# Side-chain swaps in a minibinder against a phosphatase-like domain

The target was a beta-lactamase hydrolase-like protein from Pseudomonadota, annotated as containing a phosphatase-like domain; the sequence may cover only that domain.

Target sequence: MAILKLDEHLYISPQLTKADAEQIAQLGIKTVICNRPDREEESQPDFAQIKQWLEQAGVTGFHHQPVTARDIQKHDVETFRQLIGQAEYPVLAYCRTGTRCSLLWGFRRAAEGMPVDEIIRRAQAAGVNLENFRERLDNARV

Starting binder, 72 residues: SSSSSSSRRRLRRQMERNAQQLAQIAKEHGMSEEQAAAQFEEYADEALAGEDPKEAQAMKDGGMERLKRLLR

The target site comprised a stretch from Gln124 to Arg136, neighbouring patches at Arg96–Arg100 and Ala69–Arg70, and a few residues near the N-terminus. The binder met it with its first two helices. All structures and binding effects described here were computed, not measured. Swaps always refer to the binder.

## 1. H29F and E46N

Binder His29 hydrogen-bonded to the backbone of target Gln124 and lay against Ala125 and Gly127. Binder Glu46 contacted target Ala69, Arg70 and Phe133 and formed a salt bridge with Arg136.

The variant greatly underperformed the starting design in silico. Phe29 touched target Gln124 and Ala125 without a hydrogen bond, and Asn46 reached only Arg70. Losing either the hydrogen-bonding ring or the negative charge could have been responsible.

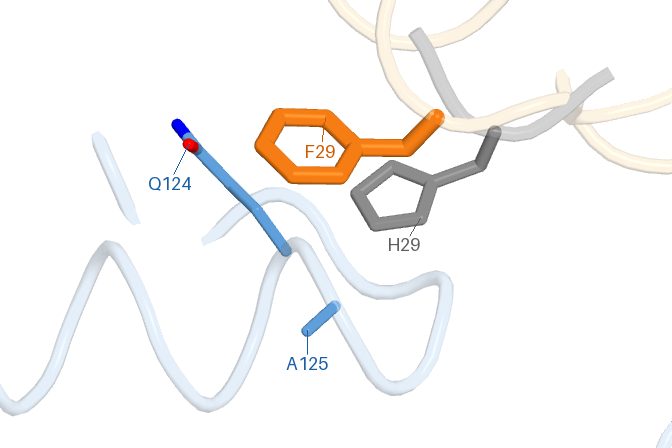
H29F near target Gln124 and Ala125, with the old binder overlaid on the new pose (old side chain gray, new orange, target residues blue). Throughout, dashed lines are the polar contacts of just the one model drawn; a bond that most other predictions lack is treated as absent in the text.

## 2. N18T, E42T and E46Q

Binder Asn18 hydrogen-bonded to target Asn132. Binder Glu42 bonded to target Thr97 and paired with Arg100, while Glu46 paired with Arg136.

These swaps were predicted to impair binding severely. The binder adopted another pose, with Thr18, Thr42 and Gln46 meeting target Gln23, Lys5 and Leu27, respectively. Removing two acids probably loosened its hold on the arginine-rich site.

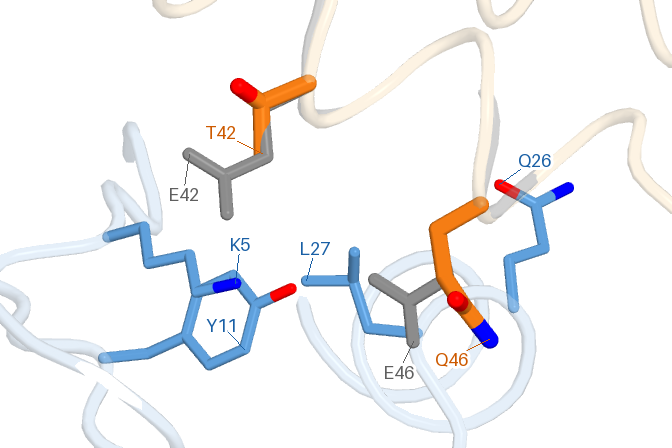
E46Q and E42T near target Lys5, Tyr11, Gln26 and Leu27, with the old binder overlaid on the new pose.

## 3. E28K and Y43A

Binder Glu28 hydrogen-bonded to target Gln124, and binder Tyr43 rested on target Asn132 and Phe133.

The modelled interaction got stronger, and this variant became the best design so far. Lys28 had no stable partner, but the backbone of Ala43 bonded to target Asn132. Binder Gln14 also gained a hydrogen bond to Asn132, and His29 one to the target's Ala125 backbone. Removing the bulky ring may have let the helices settle closer, although neither swap was tested alone.

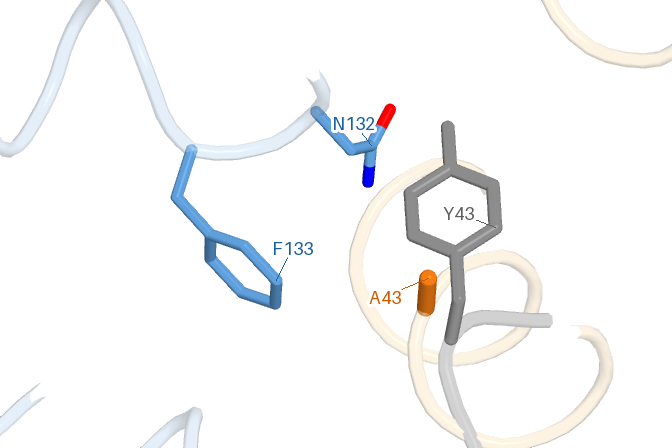
Y43A beside target Asn132 and Phe133.

## 4. Q39Y and E41P

Binder Gln39 lay against target Thr97 and Val128 and hydrogen-bonded to the backbone of Gly127 and Asn129. Binder Glu41 formed a salt bridge with target Arg96.

Predicted binding fell sharply, and the binder could not be placed reliably. Proline removes the charge and tends to disrupt helices, while tyrosine cannot reproduce glutamine's amide, so either may have contributed.

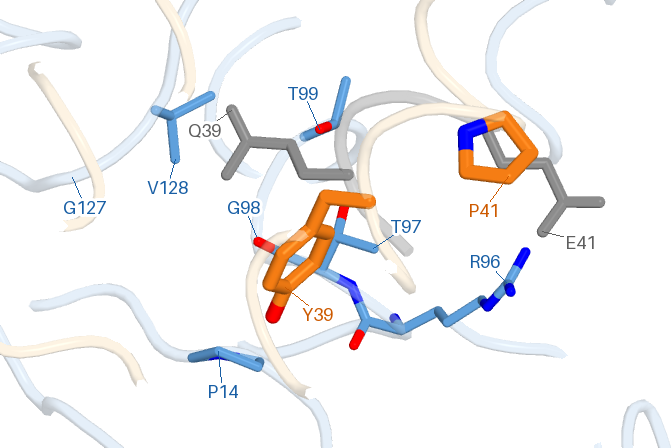
Q39Y and E41P overlaid on the earlier pose, near target Arg96, Thr97, Gly127 and Val128.

## 5. I25V, M31E and E42L

Binder Ile25 covered target Gln124, Gly127 and Asn129, and binder Met31 grazed Gly127. Binder Glu42 engaged target Thr97 and Arg100.

The variant was predicted to bind far more weakly, and no dependable pose emerged. Leucine can form neither of glutamate's polar bonds, which is a plausible cause, though the shorter Val25 or newly charged Glu31 could also have mattered.

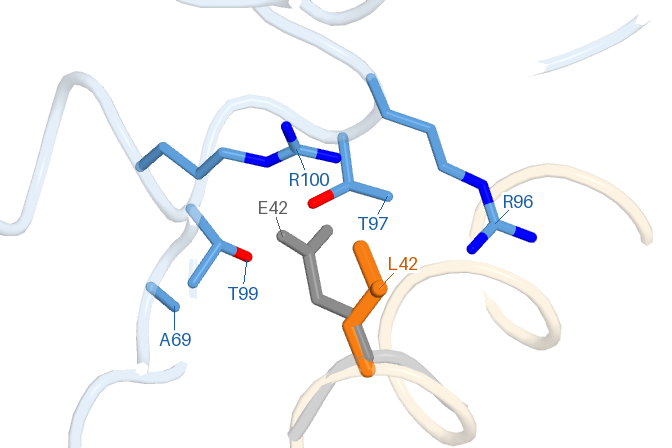
E42L overlaid on the earlier pose, near target Arg96, Thr97, Thr99 and Arg100.

## 6. R17H, Q39N and A47Y

Binder Arg17 had no lasting target contact, Gln39 held its two bonds to the target backbone, and Ala47 brushed target Asn132.

In silico, the variant underperformed by a wide margin. His17 remained unengaged and Tyr47 leaned on target Asn132, while binder Gln21 lost contact with target Glu131. Asn39 touched only target Thr97. One carbon shorter than glutamine, it probably could not carry its amide to the loop.

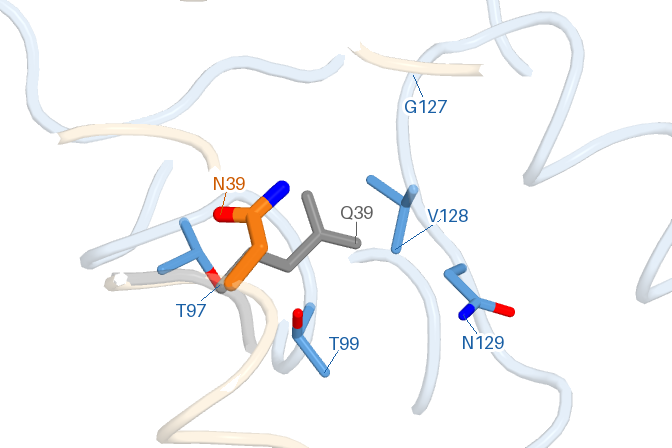
Q39N near target Thr97, Gly127, Val128 and Asn129.

## 7. H29N and Q39M

Binder His29 touched target Leu4, Ala125 and Gly127 and bonded to the backbone of Gln124 and Ala125. Binder Gln39 bonded to the target's Gly127 and Asn129 backbone.

The pair was predicted to diminish binding greatly. Asn29 only skimmed the target. Met39 still lay against target Thr97 and Val128 but made no hydrogen bonds, suggesting that filling the space could not replace the polar contacts lost at these two positions.

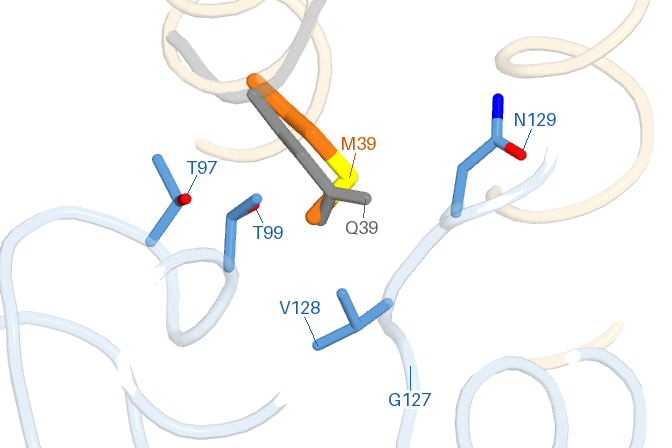
Q39M near target Thr97, Gly127, Val128 and Asn129.

## 8. Q35Y and E46Q

Binder Gln35 made glancing contact with target Met1. Binder Glu46 lay against target Arg70 and Phe133 and paired with Arg136.

The modelled interaction got weaker. Tyr35 settled against target Met1 and Pro14, whereas Gln46 retained only Phe133. Glutamine is about the size of glutamate but neutral, so the lost salt bridge probably outweighed the added packing.

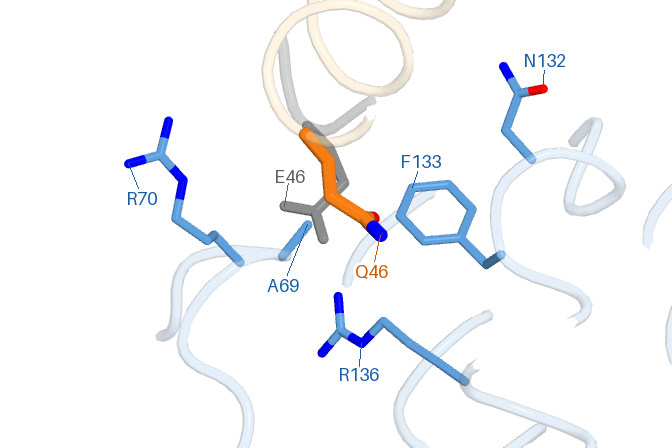
E46Q near target Arg70, Phe133 and Arg136.

## 9. Q21N and Q39W

Binder Gln21 hydrogen-bonded to target Asn129 and touched Glu131. Binder Gln39 bonded to the backbone of the same target loop.

A large loss of binding was predicted, with no trustworthy placement of the binder. Tryptophan may have been too bulky for this spot, and the shorter Asn21 may have fallen short of target Asn129.

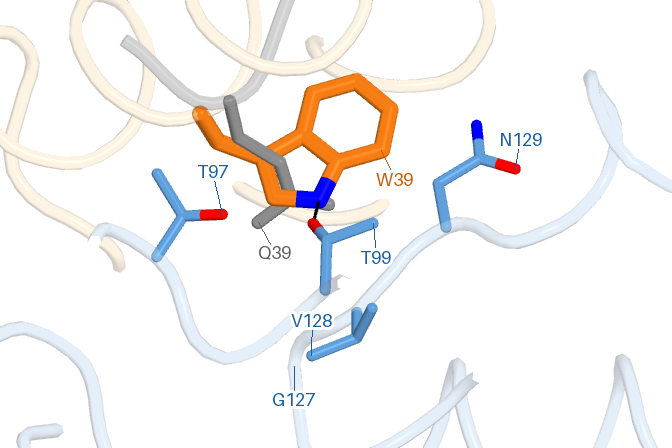
Q39W near target Thr97, Gly127, Val128 and Asn129.

## 10. I25E and A49P

Binder Ile25 rested on target Gln124, Gly127 and Asn129, while binder Ala49, in a loop, just reached target Arg70.

The variant fell far behind the best design so far in silico. Pro49 behaved much like alanine, but Glu25 largely withdrew, and binder His29 lost its contact with target Leu4 and both backbone bonds. New contacts from binder Glu42 to target Thr99 and binder Asp45 to target Arg70 did not compensate. Replacing a hydrophobic side chain with a charged one probably unseated this end of the first helix.

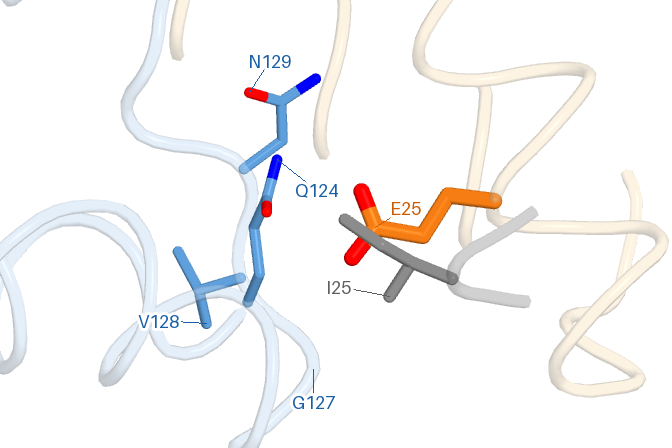
I25E near target Gln124, Gly127, Val128 and Asn129.

## 11. Q39E and A49L

Binder Gln39 bonded to the backbone of target Gly127 and Asn129, and binder Ala49 lay at the edge of target Arg70.

These swaps were predicted to impair binding heavily. Leu49 found no steady partner. Glu39 kept target Thr97 and the Asn129 bond but lost Val128 and the Gly127 bond. Glutamine's amide both donates and accepts hydrogen bonds, whereas a carboxylate only accepts, which likely explains the missing bond.

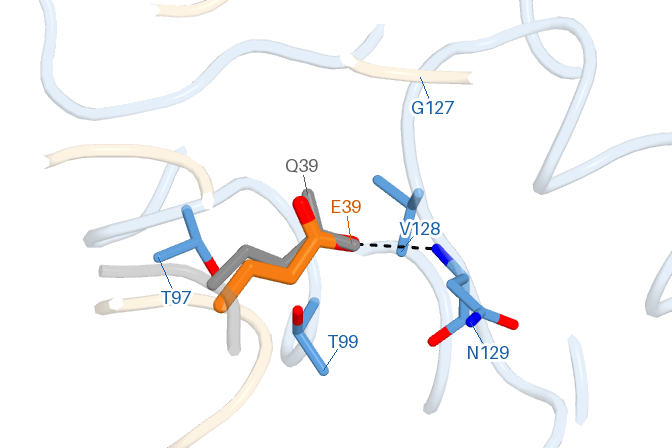
Q39E near target Thr97, Gly127, Val128 and Asn129.

## 12. Q14R, L22I and A47V

Binder Gln14 hydrogen-bonded to target Asn132, binder Leu22 rested on target Asn129, and binder Ala47 brushed Asn132.

The variant was predicted to bind more tightly and became the best design so far. Val47 sat against target Asn132, perhaps filling a small gap. However, Arg14 and Ile22 made only faint contacts and binder Glu46 stopped packing against target Arg70, so the contacts did not fully explain the gain.

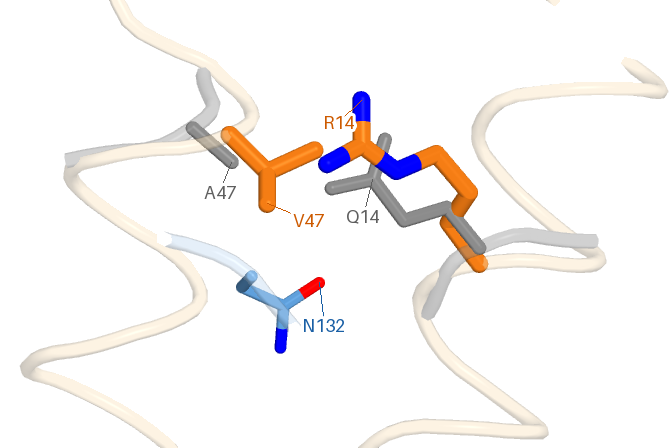
Q14R and A47V beside target Asn132.

## 13. E46Y and A58S

Binder Glu46 now formed salt bridges with target Arg70 and Arg136 and touched Phe133. Binder Ala58, in the third helix, had no persistent target contact.

The modelled interaction got much weaker, and the pose became uncertain. Since position 58 lay outside the interface, the likelier cause was exchanging an acid between two arginines for a large neutral ring.

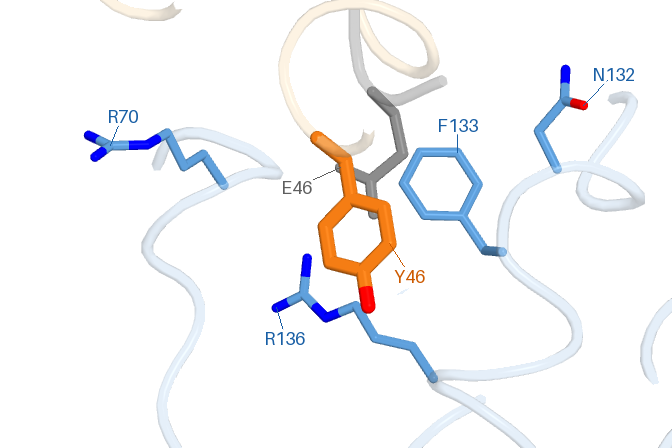
E46Y near target Arg70, Asn132, Phe133 and Arg136.

## 14. R14H, Q24N and E46D

Binder Arg14 and Gln24 lightly touched target Asn132 and Gln124, respectively. Binder Glu46 bridged target Arg70 and Arg136.

The variant underperformed badly in silico. Asn24 lost contact, although His14 bonded to target Asn132 and several packing contacts appeared elsewhere. Asp46 kept target Phe133 and Arg136 but lost Arg70. Its shorter reach may have mattered, but the contacts did not account for so large a decline.

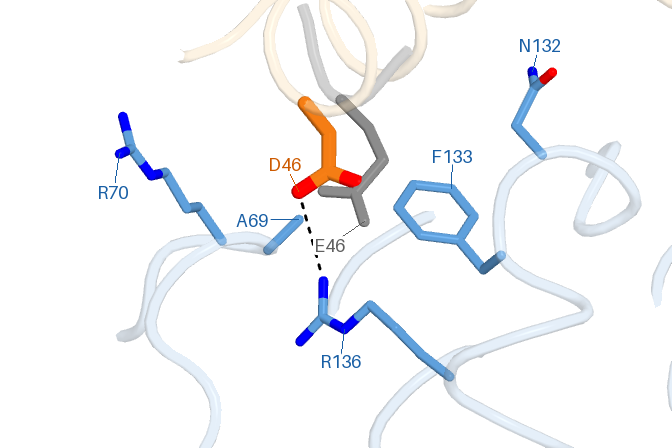
E46D near target Arg70, Phe133 and Arg136.

## 15. N18T and A43N

Binder Asn18 hydrogen-bonded to target Asn129 and Asn132, and binder Ala43 lay against Asn132.

The pair was predicted to boost binding and was carried forward. Thr18 kept the bond to target Asn132, Asn43 bonded to both target asparagines, and binder Arg14 gained a bond to Asn132. A compact amide at position 43 appeared to complement these polar partners. N18T had also featured in step 2, which suggests that the decline there came from the accompanying swaps.

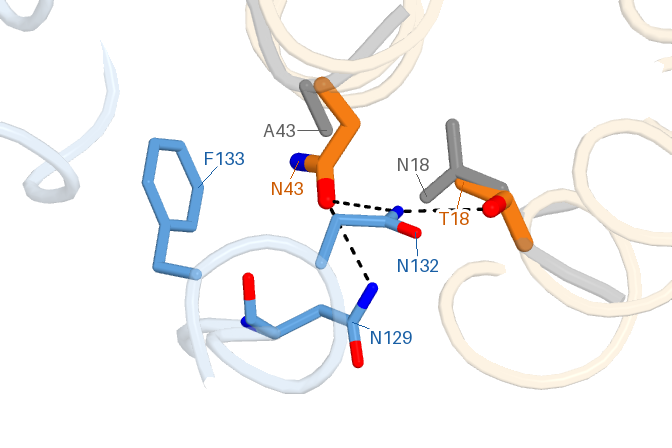
A43N and N18T near target Asn129, Asn132 and Phe133.

## 16. M31N and Q39Y

Binder Met31 grazed target Gly127, and binder Gln39 retained its bonds to the target's Gly127 and Asn129 backbone.

The variant was predicted to bind much more weakly. Asn31 disengaged. Tyr39 bonded to the backbone of target Thr97 and Gly127 but not Asn129. Binder Ala38 reached target Arg96, yet binder His29 lost target Leu4 and its Ala125 bond, and binder Asn43 lost its Asn129 bond. The larger ring probably displaced neighbouring contacts.

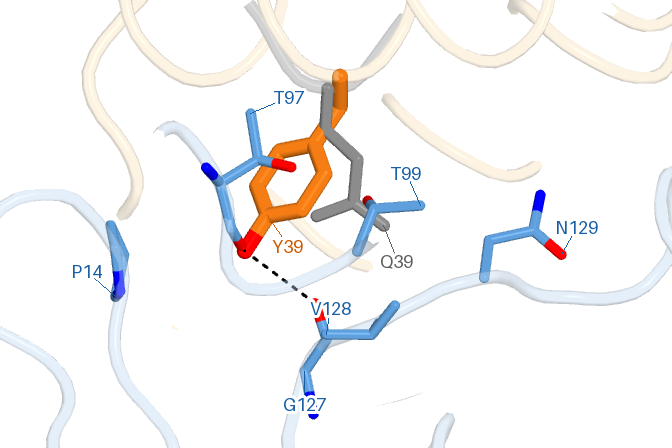
Q39Y near target Thr97, Gly127, Val128 and Asn129.

## 17. S6A and Q24A

Binder Ser6 had no regular target contact, and binder Gln24 only skimmed target Gln124.

Predicted binding was essentially unchanged, and the swaps were not retained. Neither alanine engaged the target, consistent with both positions being peripheral.

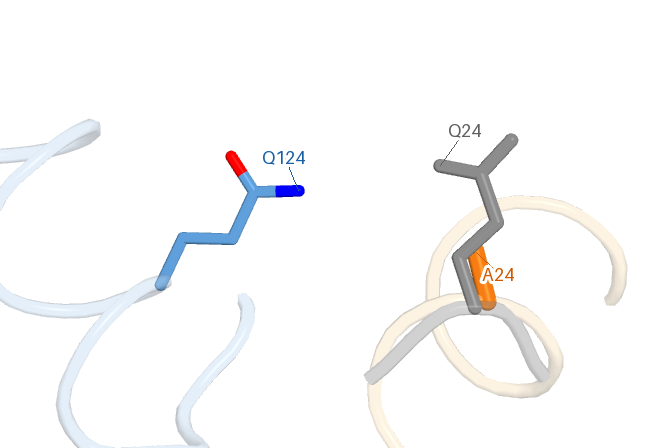
Q24A beside target Gln124.

## The final design and what the target favors

The best design overall came from step 15. It carried Q14R, N18T, L22I, E28K, Y43N (by way of alanine) and A47V, had a confidently modelled interface, and far outperformed the starting design in silico.

Final binder: SSSSSSSRRRLRRRMERTAQQIAQIAKKHGMSEEQAAAQFEENADEVLAGEDPKEAQAMKDGGMERLKRLLR

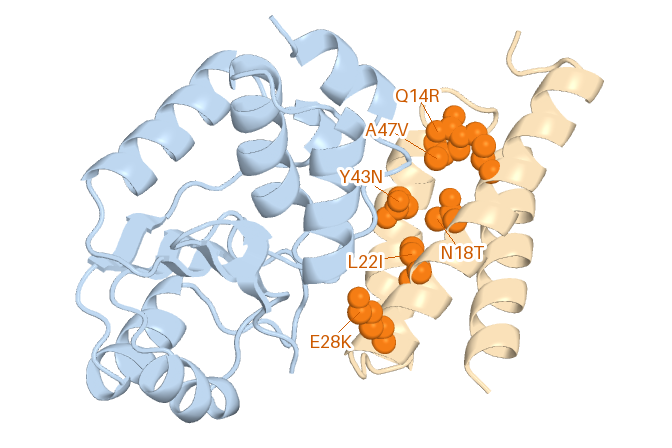
The final complex, with the target pale blue, the binder pale orange and side chains that differ from the start as orange spheres.

Because swaps were always made in groups, preferences at single positions remain inferences. The predictions favored glutamine at binder position 39, where it bonded to the backbone of both target Gly127 and Asn129; every variant with a replacement there fared much worse. They also favored glutamates at binder positions 41, 42 and 46, facing target Arg96, Arg100 and Arg136.

Along the first helix, the predictions favored binder Gln21 bonded to target Asn129, hydrophobic Ile22 and Ile25 against the same loop, and His29 reaching the target's Ala125 backbone. Around target Asn132, they favored hydrogen-bonding side chains at binder positions 14, 18 and 43, with a modest hydrophobic one at 47.

The predictions argued against removing the acids, shortening Glu46, placing a charge at binder position 25, introducing proline into the second helix, and using bulky rings at 39, 43 or 46.